The binder covers a patch of β-strands on an ASCH domain-containing protein from Katanobacteria. The middle of this surface is largely hydrophobic, with charged side chains around its edges.

Target sequence: MEVLIMAPEHKAGIQGINGKVGTKKVTIRNRHRPQFRVDDMIRIVSSDDSWGCATILTSVEFYTYATIPEKDFVDDGFISREDMISGMKKYYPQIEPTSEVTVLRWGRIFMSWAKR

Starting design, a 70-residue helical minibinder: NEKEEEVERIMEIQARVTLMLDSPDALEHREEIEEKLEELRERVKSVPEYKEEVEKFIKTVEDELKEKAQ

Co-folded model of the target and the binder:
């Protein structure tokens, strides 16, 4: 079972809050990541281990930073391609527009838990 | 550990049910879905801290199956 690590502040966007379903259903990941497959169960867990959840991948798409569709980076919370690349360079300073990315989308969250 | 393994089995069952429920032919899988829900009811007894979450999932699945059957 594959695991996605997320910044802790994404809890509400992924799991929902106050009876509202979460609206964050996509993440953009540096590099080609062919181990992620549609219909596989995944865990999404916070980097500080304060929360986690389980879901199913509904889409796995491979692009470069130059070719990610606008819908994907807008849905992931970036206002432009330049904003996305700038944000990713904070973690991966050597990326280029031709560097590979993986775009993951998931369906409903069917289980959630607090820190263990 | 044994609890982590049991939680993983519960998640796998929930994932299977979710795949069937979200498919266009969900009603053709209704008997298998209901069988998996009964397995969830039994397994969650060993991890009671997940009981509320699993019961909520079961309720959601049962309600959606009724809606699809209309």
């Amino acid at each position: 079972m594959e695991v996605l690590i997320m910044a802790p502040e994404h809890k509400a966007g992924i799991q929902g809050i106050n009876g509202k379903v979460g609206t964050k259903k996509v993440t953009i990941r540096n590099r080609h990541r062919p181990q992620f497959r549609v219909d596989d169960m995944i865990r999404i867990v916070s980097s500080d281990d304060s929360w986690g959840c389980a879901t199913i991948l509904t889409s796995v798409e491979f692009y470069t930073y130059a070719t990610i569709p606008e819908k994907d980076f807008v849905d992931d919370g970036f206002i432009s391609r330049e904003d996305m690349i700038s944000g990713m360079k904070k973690y991966y300073p050597q990326i280029e527009p031709t560097s590979e990315v993986t775009v993951l989308r998931w369906g409903r969250i069917f289980m959630s838990w607090a820190k263990r | 550990n044994e609890k982590e393994e049991e939680v993983e089995r519960i998640m796998e069952i929930q994932a299977r049910v979710t795949l069937m429920l979200d498919s266009p032919d969900a009603l053709e899988h209704r008997e298998e879905i209901e069988e998996k829900l009964e397995e969830l009811r039994e397994r969650v007894k060993s991890v009671p801290e997940y009981k509320e979450e699993v019961e909520k999932f079961i309720k959601t699945v049962e309600d959606e199956l009724k809606e699809k059957a209309q």

Every structure and effect described here comes from prediction, and none has been measured.

The binder's first helix lays Met11, Ala15, Thr18 and Leu19 across the strands, where the target presents Met41, Ile56, Phe110 and Met111. Its third helix adds Tyr50, Glu53 and Phe57. Binder Gln14 and Glu53 hydrogen-bond to the target's backbone, while binder Asp22 and Glu64 form salt bridges with target Arg108.

## Trial 1: M11W/E12Q/E64D

For this binder, M11W/E12Q/E64D is predicted to hinder binding severely. In the starting design, binder Met11 nestles among target Met41, Arg43, Ala54, Met111 and Trp113, Glu12 grazes target Met41, and Glu64 pairs with target Arg108. The variant has no reliable placement. Tryptophan may be too bulky, or aspartate too short, but the effects cannot be separated. The starting design remains the working design.

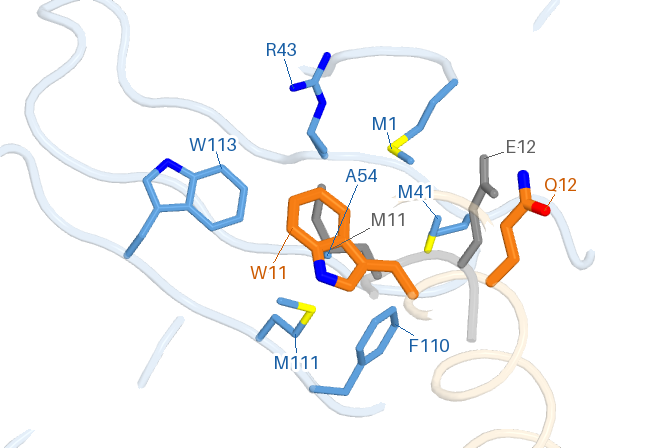
M11W and E12Q near target Met41, Arg43 and Trp113, with old side chains in gray, new ones in orange and target residues in blue. The close-ups each come from a single predicted structure, whose polar contacts are dashed; only those that persist from model to model count as bonds in the text.

## Trial 2: L19K

The L19K variant's affinity is estimated to be higher than that of the working design. Binder Leu19, on the first helix, rests against target Asp39 and Ile56. Lysine keeps both contacts and adds a hydrogen bond to the Asp39 backbone. Its hydrocarbon stem can stand in for leucine, while its positive tip probably suits the acidic neighbour. L19K joins the working design.

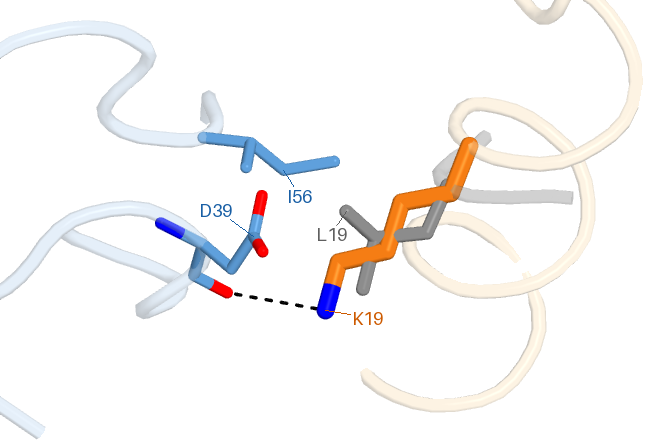
L19K beside target Asp39 and Ile56.

## Trial 3: I10V/M11I

With I10V/M11I, predicted binding moves sharply downward. Binder Ile10 only brushes target Met111, and valine has no lasting contact. At binder position 11, isoleucine keeps target Met41 and Met111 but trades Trp113 for Phe110. Binder Gln14 gains contact with target Met111, while Lys19 stops packing against target Asp39. The shorter, β-branched side chains may seat the helix differently, though neither replacement can be singled out. Both are dropped.

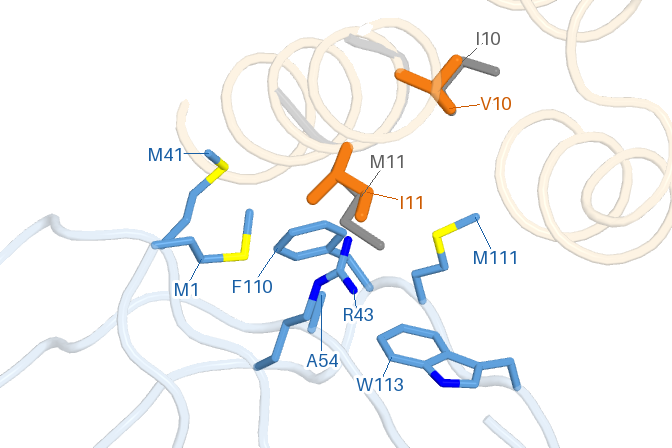
I10V and M11I with target Met41, Phe110, Met111 and Trp113.

## Trial 4: Q14A/K19Q/S46D

Once Q14A/K19Q/S46D is introduced, the design is expected to bind neither more tightly nor more weakly. Binder Ala14 still touches target Phe110 but cannot hydrogen-bond to its backbone, and Gln19 keeps target Ile56 while losing Asp39. Position 46, on the binder's second helix, has no stable target contact either way. Binder Glu53 lets go of target Ser112, and Phe57 gains target Met111. The lost backbone hydrogen bonds seem dispensable in this combination, unless other changes compensate. The working design stays as it is.

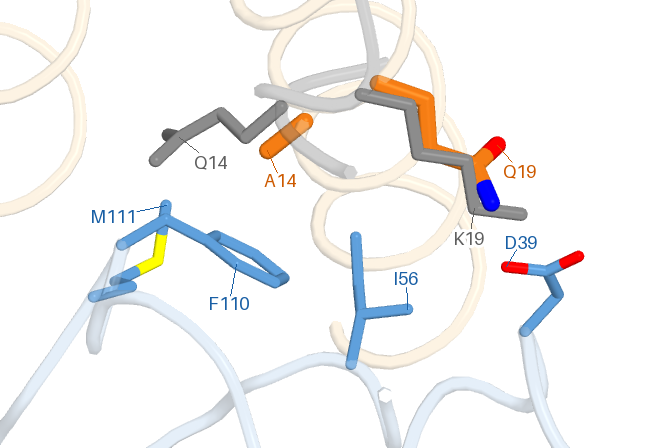
Q14A and K19Q with target Asp39, Ile56, Phe110 and Met111.

## Trial 5: Q14L/A15L

The computed verdict on Q14L/A15L is greatly reduced binding. Binder Gln14 lies against target Phe110, and Ala15 sits close against target Met41, Ile56 and Phe110. With two leucines, no convincing complex emerges. Since the previous trial tolerates losing the Gln14 hydrogen bond, crowding is the likelier cause, perhaps at position 15, although neither replacement is tested alone. The pair is discarded.

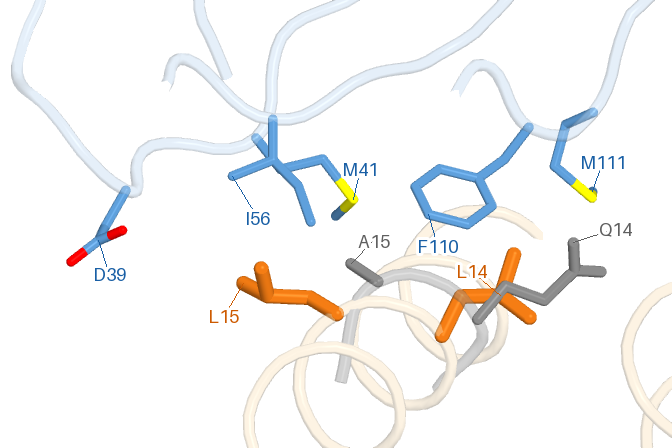
Q14L and A15L facing target Met41, Ile56 and Phe110.

## Trial 6: K19Y

K19Y is predicted to hinder binding substantially. The binder gives up the lysine that meets target Asp39 and Ile56, and its position on the target becomes uncertain. Leucine and glutamine both allow a complex without lysine's hydrogen bond, so the trouble is probably the broad, rigid ring. Lys19 stays.

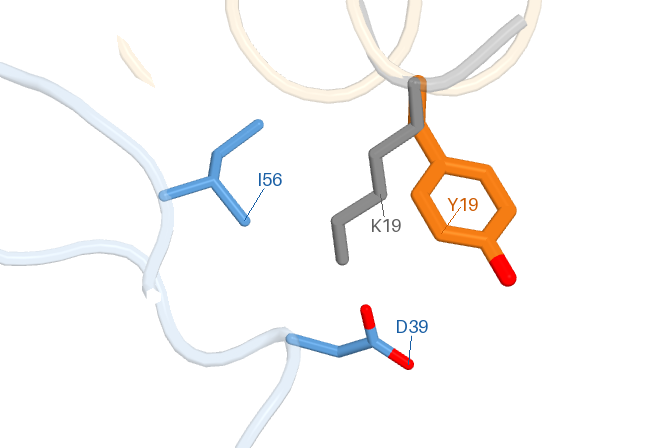
K19Y laid onto the earlier design's pose, beside target Asp39 and Ile56.

## Trial 7: L21D

The L21D variant's estimated affinity falls far below that of the working design. Binder Leu21, on the first helix, only skims target Arg108, whereas aspartate forms a salt bridge with it. Binder Met11 and Tyr50 gain target Ala54 and Trp113, respectively, and Glu53 loses target Met111. These contacts do not explain the drop. Aspartate is a poor helix former and adds negative charge next to binder Asp22, which may cost more than the bridge returns. Leu21 is retained.

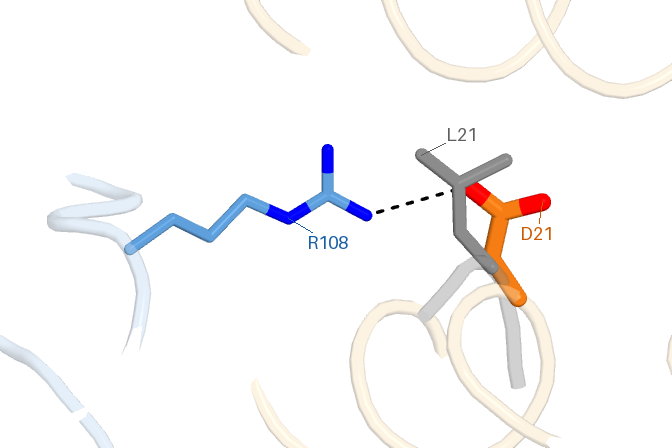
L21D beside target Arg108.

## Trial 8: V7I/M11L/E12R

For V7I/M11L/E12R, the predicted direction of binding is upward. Binder Ile7 just reaches target Arg43, where valine had no regular contact. Leu11 keeps target Met41 and Met111 but releases Trp113, and Arg12 packs against Met41, which glutamate only grazed. Binder Gln14 gains target Met111, and Glu53 loses its hydrogen bond to target Ser112. Better coverage of Met41 by arginine's long stem is plausible, but the credit belongs to the set. All three enter the working design.

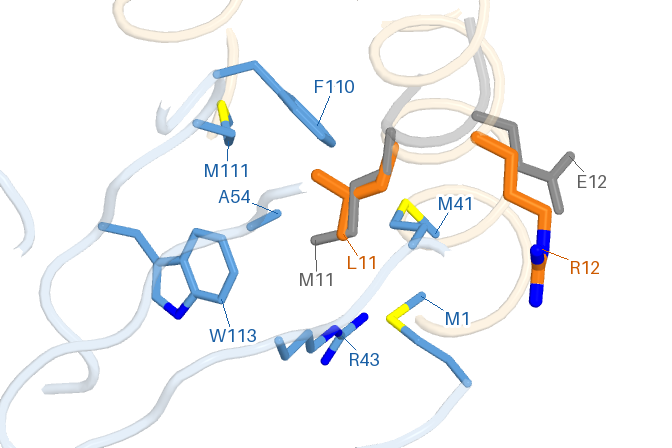
M11L and E12R with target Met41, Arg43, Met111 and Trp113.

## Trial 9: E8I/R12T/L21T

With E8I/R12T/L21T in place, the design is modelled as a weaker binder. Binder Ile8 meets target Met1 as glutamate did, and Thr21 stays at the fringe of target Arg108. The clearest change is at binder position 12, where short threonine hardly reaches target Met41. That may matter, as may adding three β-branched residues to one helix. None is kept.

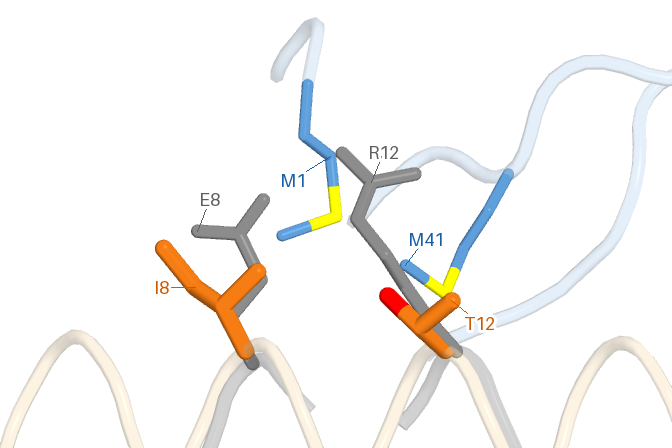
E8I and R12T near target Met1 and Met41.

## Trial 10: L11E/T18V

The predicted verdict on L11E/T18V is improved binding. Binder Leu11 offered only nonpolar contact with target Met41 and Met111. Glutamate packs against target Met41 and Ala54 and forms salt bridges with target Arg43 and Arg116, while binder Tyr50 gains a hydrogen bond to Arg116. Binder Val18 touches target Ile56, Arg108 and Phe110 just as threonine did, with a methyl in place of the hydroxyl. Charge pairing and a more hydrophobic contact could both contribute, and both replacements are carried forward.

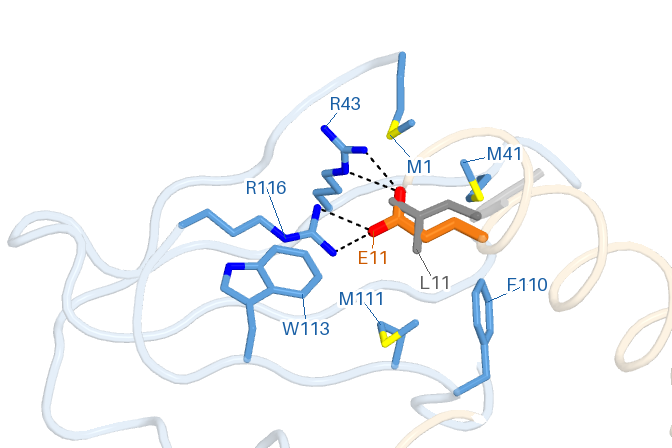
L11E among target Met41, Arg43, Met111 and Arg116.

## Trial 11: L21P

For this binder, L21P is expected to harm binding severely. Binder Leu21 has only a glancing contact with target Arg108, yet the proline variant finds no dependable docking position. Proline lacks a backbone amide hydrogen and probably distorts the helix next to binder Asp22, one of that arginine's partners. The working design keeps leucine.

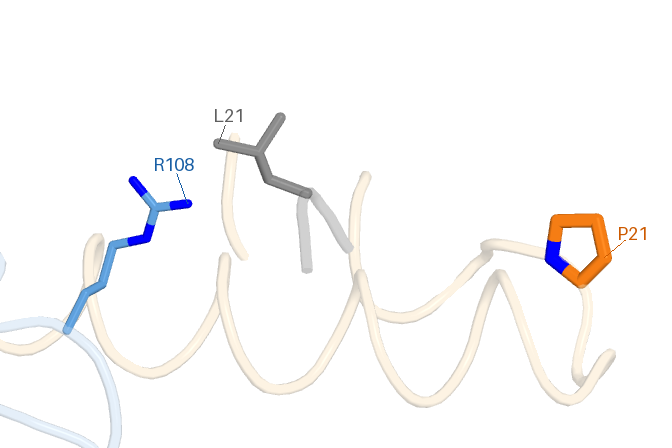
L21P laid onto the earlier design's pose, near target Arg108.

## Trial 12: I7R/I10L/E64F

Affinity for I7R/I10L/E64F is estimated to be far lower than for the working design. Binder Ile7 and Ile10 lightly touch target Arg116 and Met111, respectively, and Glu64 bridges to target Arg108. The variant cannot be placed with confidence. Phenylalanine cannot make that bridge, and an arginine at binder position 7 could be repelled by target Arg116, so there is more than one suspect. All three are set aside.

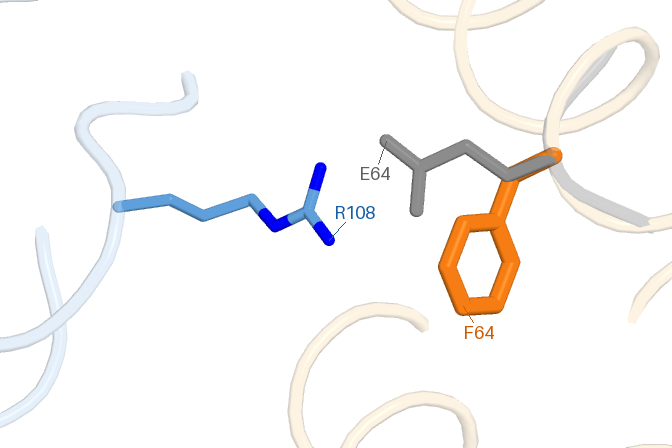
E64F laid onto the earlier design's pose, beside target Arg108.

## Trial 13: I7V/E11Q

I7V/E11Q shifts predicted binding downward. Binder position 7 exchanges a faint contact with target Arg116 for one with Met111. Gln11 adds packing against target Met111 and Trp113, but the salt bridges give way to a hydrogen bond with target Arg43. Binder Tyr50 loses its bond to target Arg116 and meets Trp113, while Glu53 leaves target Met111. Glutamine is nearly glutamate's shape, which points to the charge as valuable, though I7V may contribute. Neither is adopted.

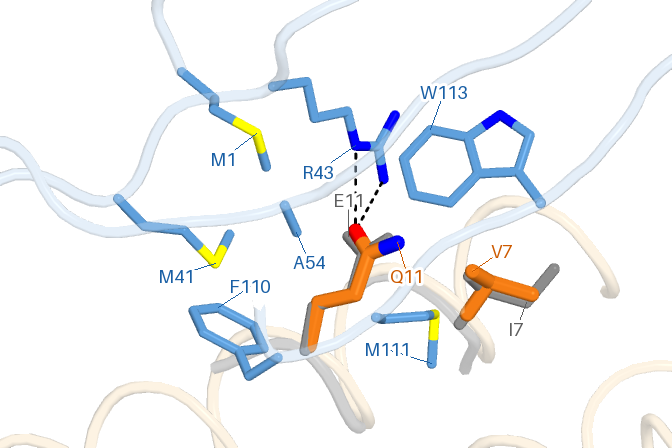
I7V and E11Q with target Met41, Arg43, Met111 and Trp113.

## Trial 14: E11F

Once E11F is introduced, the design becomes a much weaker binder in the prediction. Binder Phe11 packs against target Met41, Ala54, Met111 and Trp113, but the salt bridges to target Arg43 and Arg116 disappear, along with binder Tyr50's hydrogen bond. This single replacement suggests that wider hydrophobic contact from a ring cannot make up for the polar network. Glu11 stays.

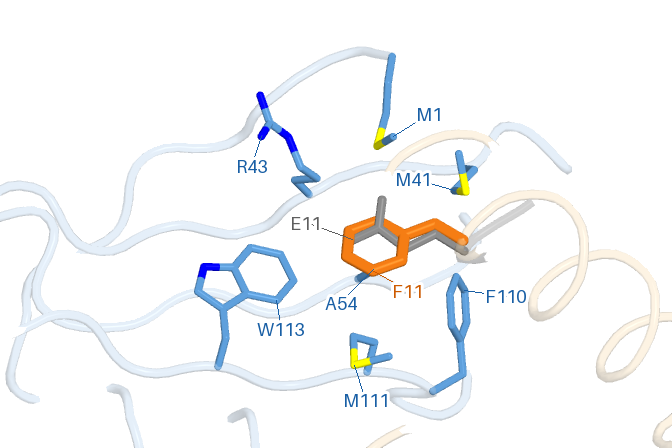
E11F among target Met41, Arg43, Ala54, Met111 and Trp113.

## Trial 15: E8R/E64S

The modelled verdict on E8R/E64S is sharply reduced binding. Binder Glu8 lies against target Met1, and Glu64 pairs with target Arg108. The variant has no well-defined binding mode. Removing acidic groups and adding a positive charge probably suits this arginine-rich surface poorly, but the blame cannot be divided. The working design is unchanged.

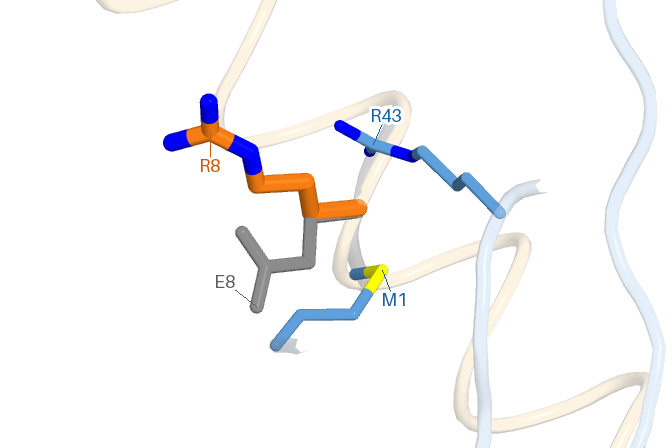
E8R laid onto the earlier design's pose, near target Met1 and Arg43.

## Trial 16: I7L

I7L is predicted to hinder binding. Binder Leu7 packs against target Arg116, which isoleucine only brushed, and binder Glu11 and Tyr50 gain target Met111 and Trp113, respectively. The added contacts do not account for the decline, a reminder that touching more of the target need not mean fitting it better. Ile7 remains.

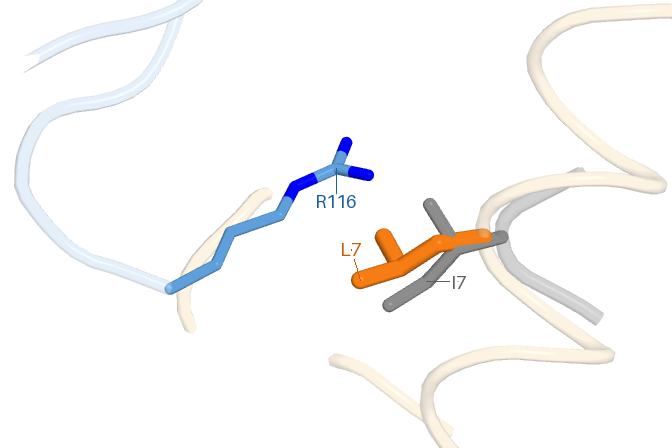
I7L beside target Arg116.

## Trial 17: E64A

The E64A variant's estimated affinity is far below the working design's. Alanine removes the salt bridge from the binder's third helix to target Arg108, and no trustworthy complex is obtained. This isolates position 64, and the loss of glutamate could also explain the earlier variants carrying aspartate, phenylalanine or serine there. Both charge and reach appear to matter, though aspartate is never tested alone. Glu64 is kept.

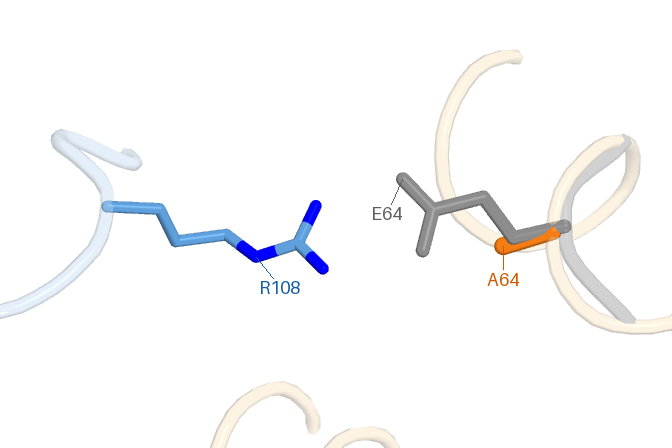
E64A laid onto the earlier design's pose, beside target Arg108.

## What the target wants

The best design is the one from trial 10, which differs from the start by V7I/M11E/E12R/T18V/L19K. Its modelled interface is confident, and it is predicted to bind far better than the starting design.

Final sequence: NEKEEEIERIERIQARVVKMLDSPDALEHREEIEEKLEELRERVKSVPEYKEEVEKFIKTVEDELKEKAQ

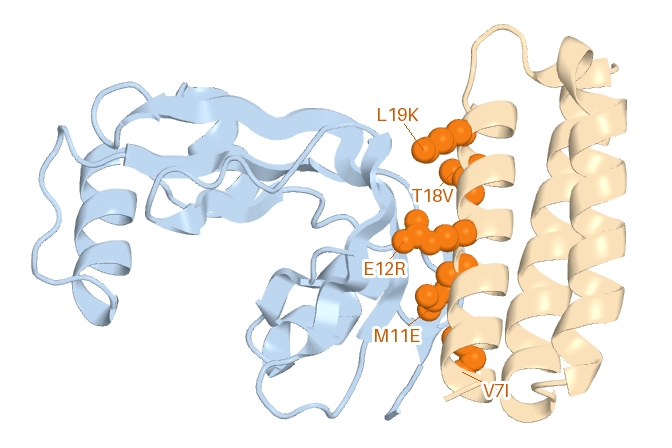
The whole final complex, with the target in pale blue, the binder in pale orange and side chains that differ from the start as orange spheres.

The predictions favor a close hydrophobic fit flanked by acidic side chains that reach the target's arginines. The best-supported choices are binder Glu64, which joins Asp22 in holding target Arg108, and binder Glu11, which engages target Arg43 and Arg116 with help from Tyr50.

Between these anchors, compact Ala15 and Val18 on the binder cover target Ile56 and Phe110, while binder Gln14, Tyr50, Glu53 and Phe57 enclose target Phe110 and Met111. Long, flexible side chains suit the edge, with binder Lys19 at target Asp39 and, less certainly, Arg12 over target Met41. Isoleucine is preferred to leucine at binder position 7.

The predictions argue against aromatic rings at binder positions 11 and 19, paired leucines at 14 and 15, aspartate or proline in place of Leu21, and any of the tested departures from Glu64. Extra contacts, even a new salt bridge, are no guarantee of tighter predicted binding.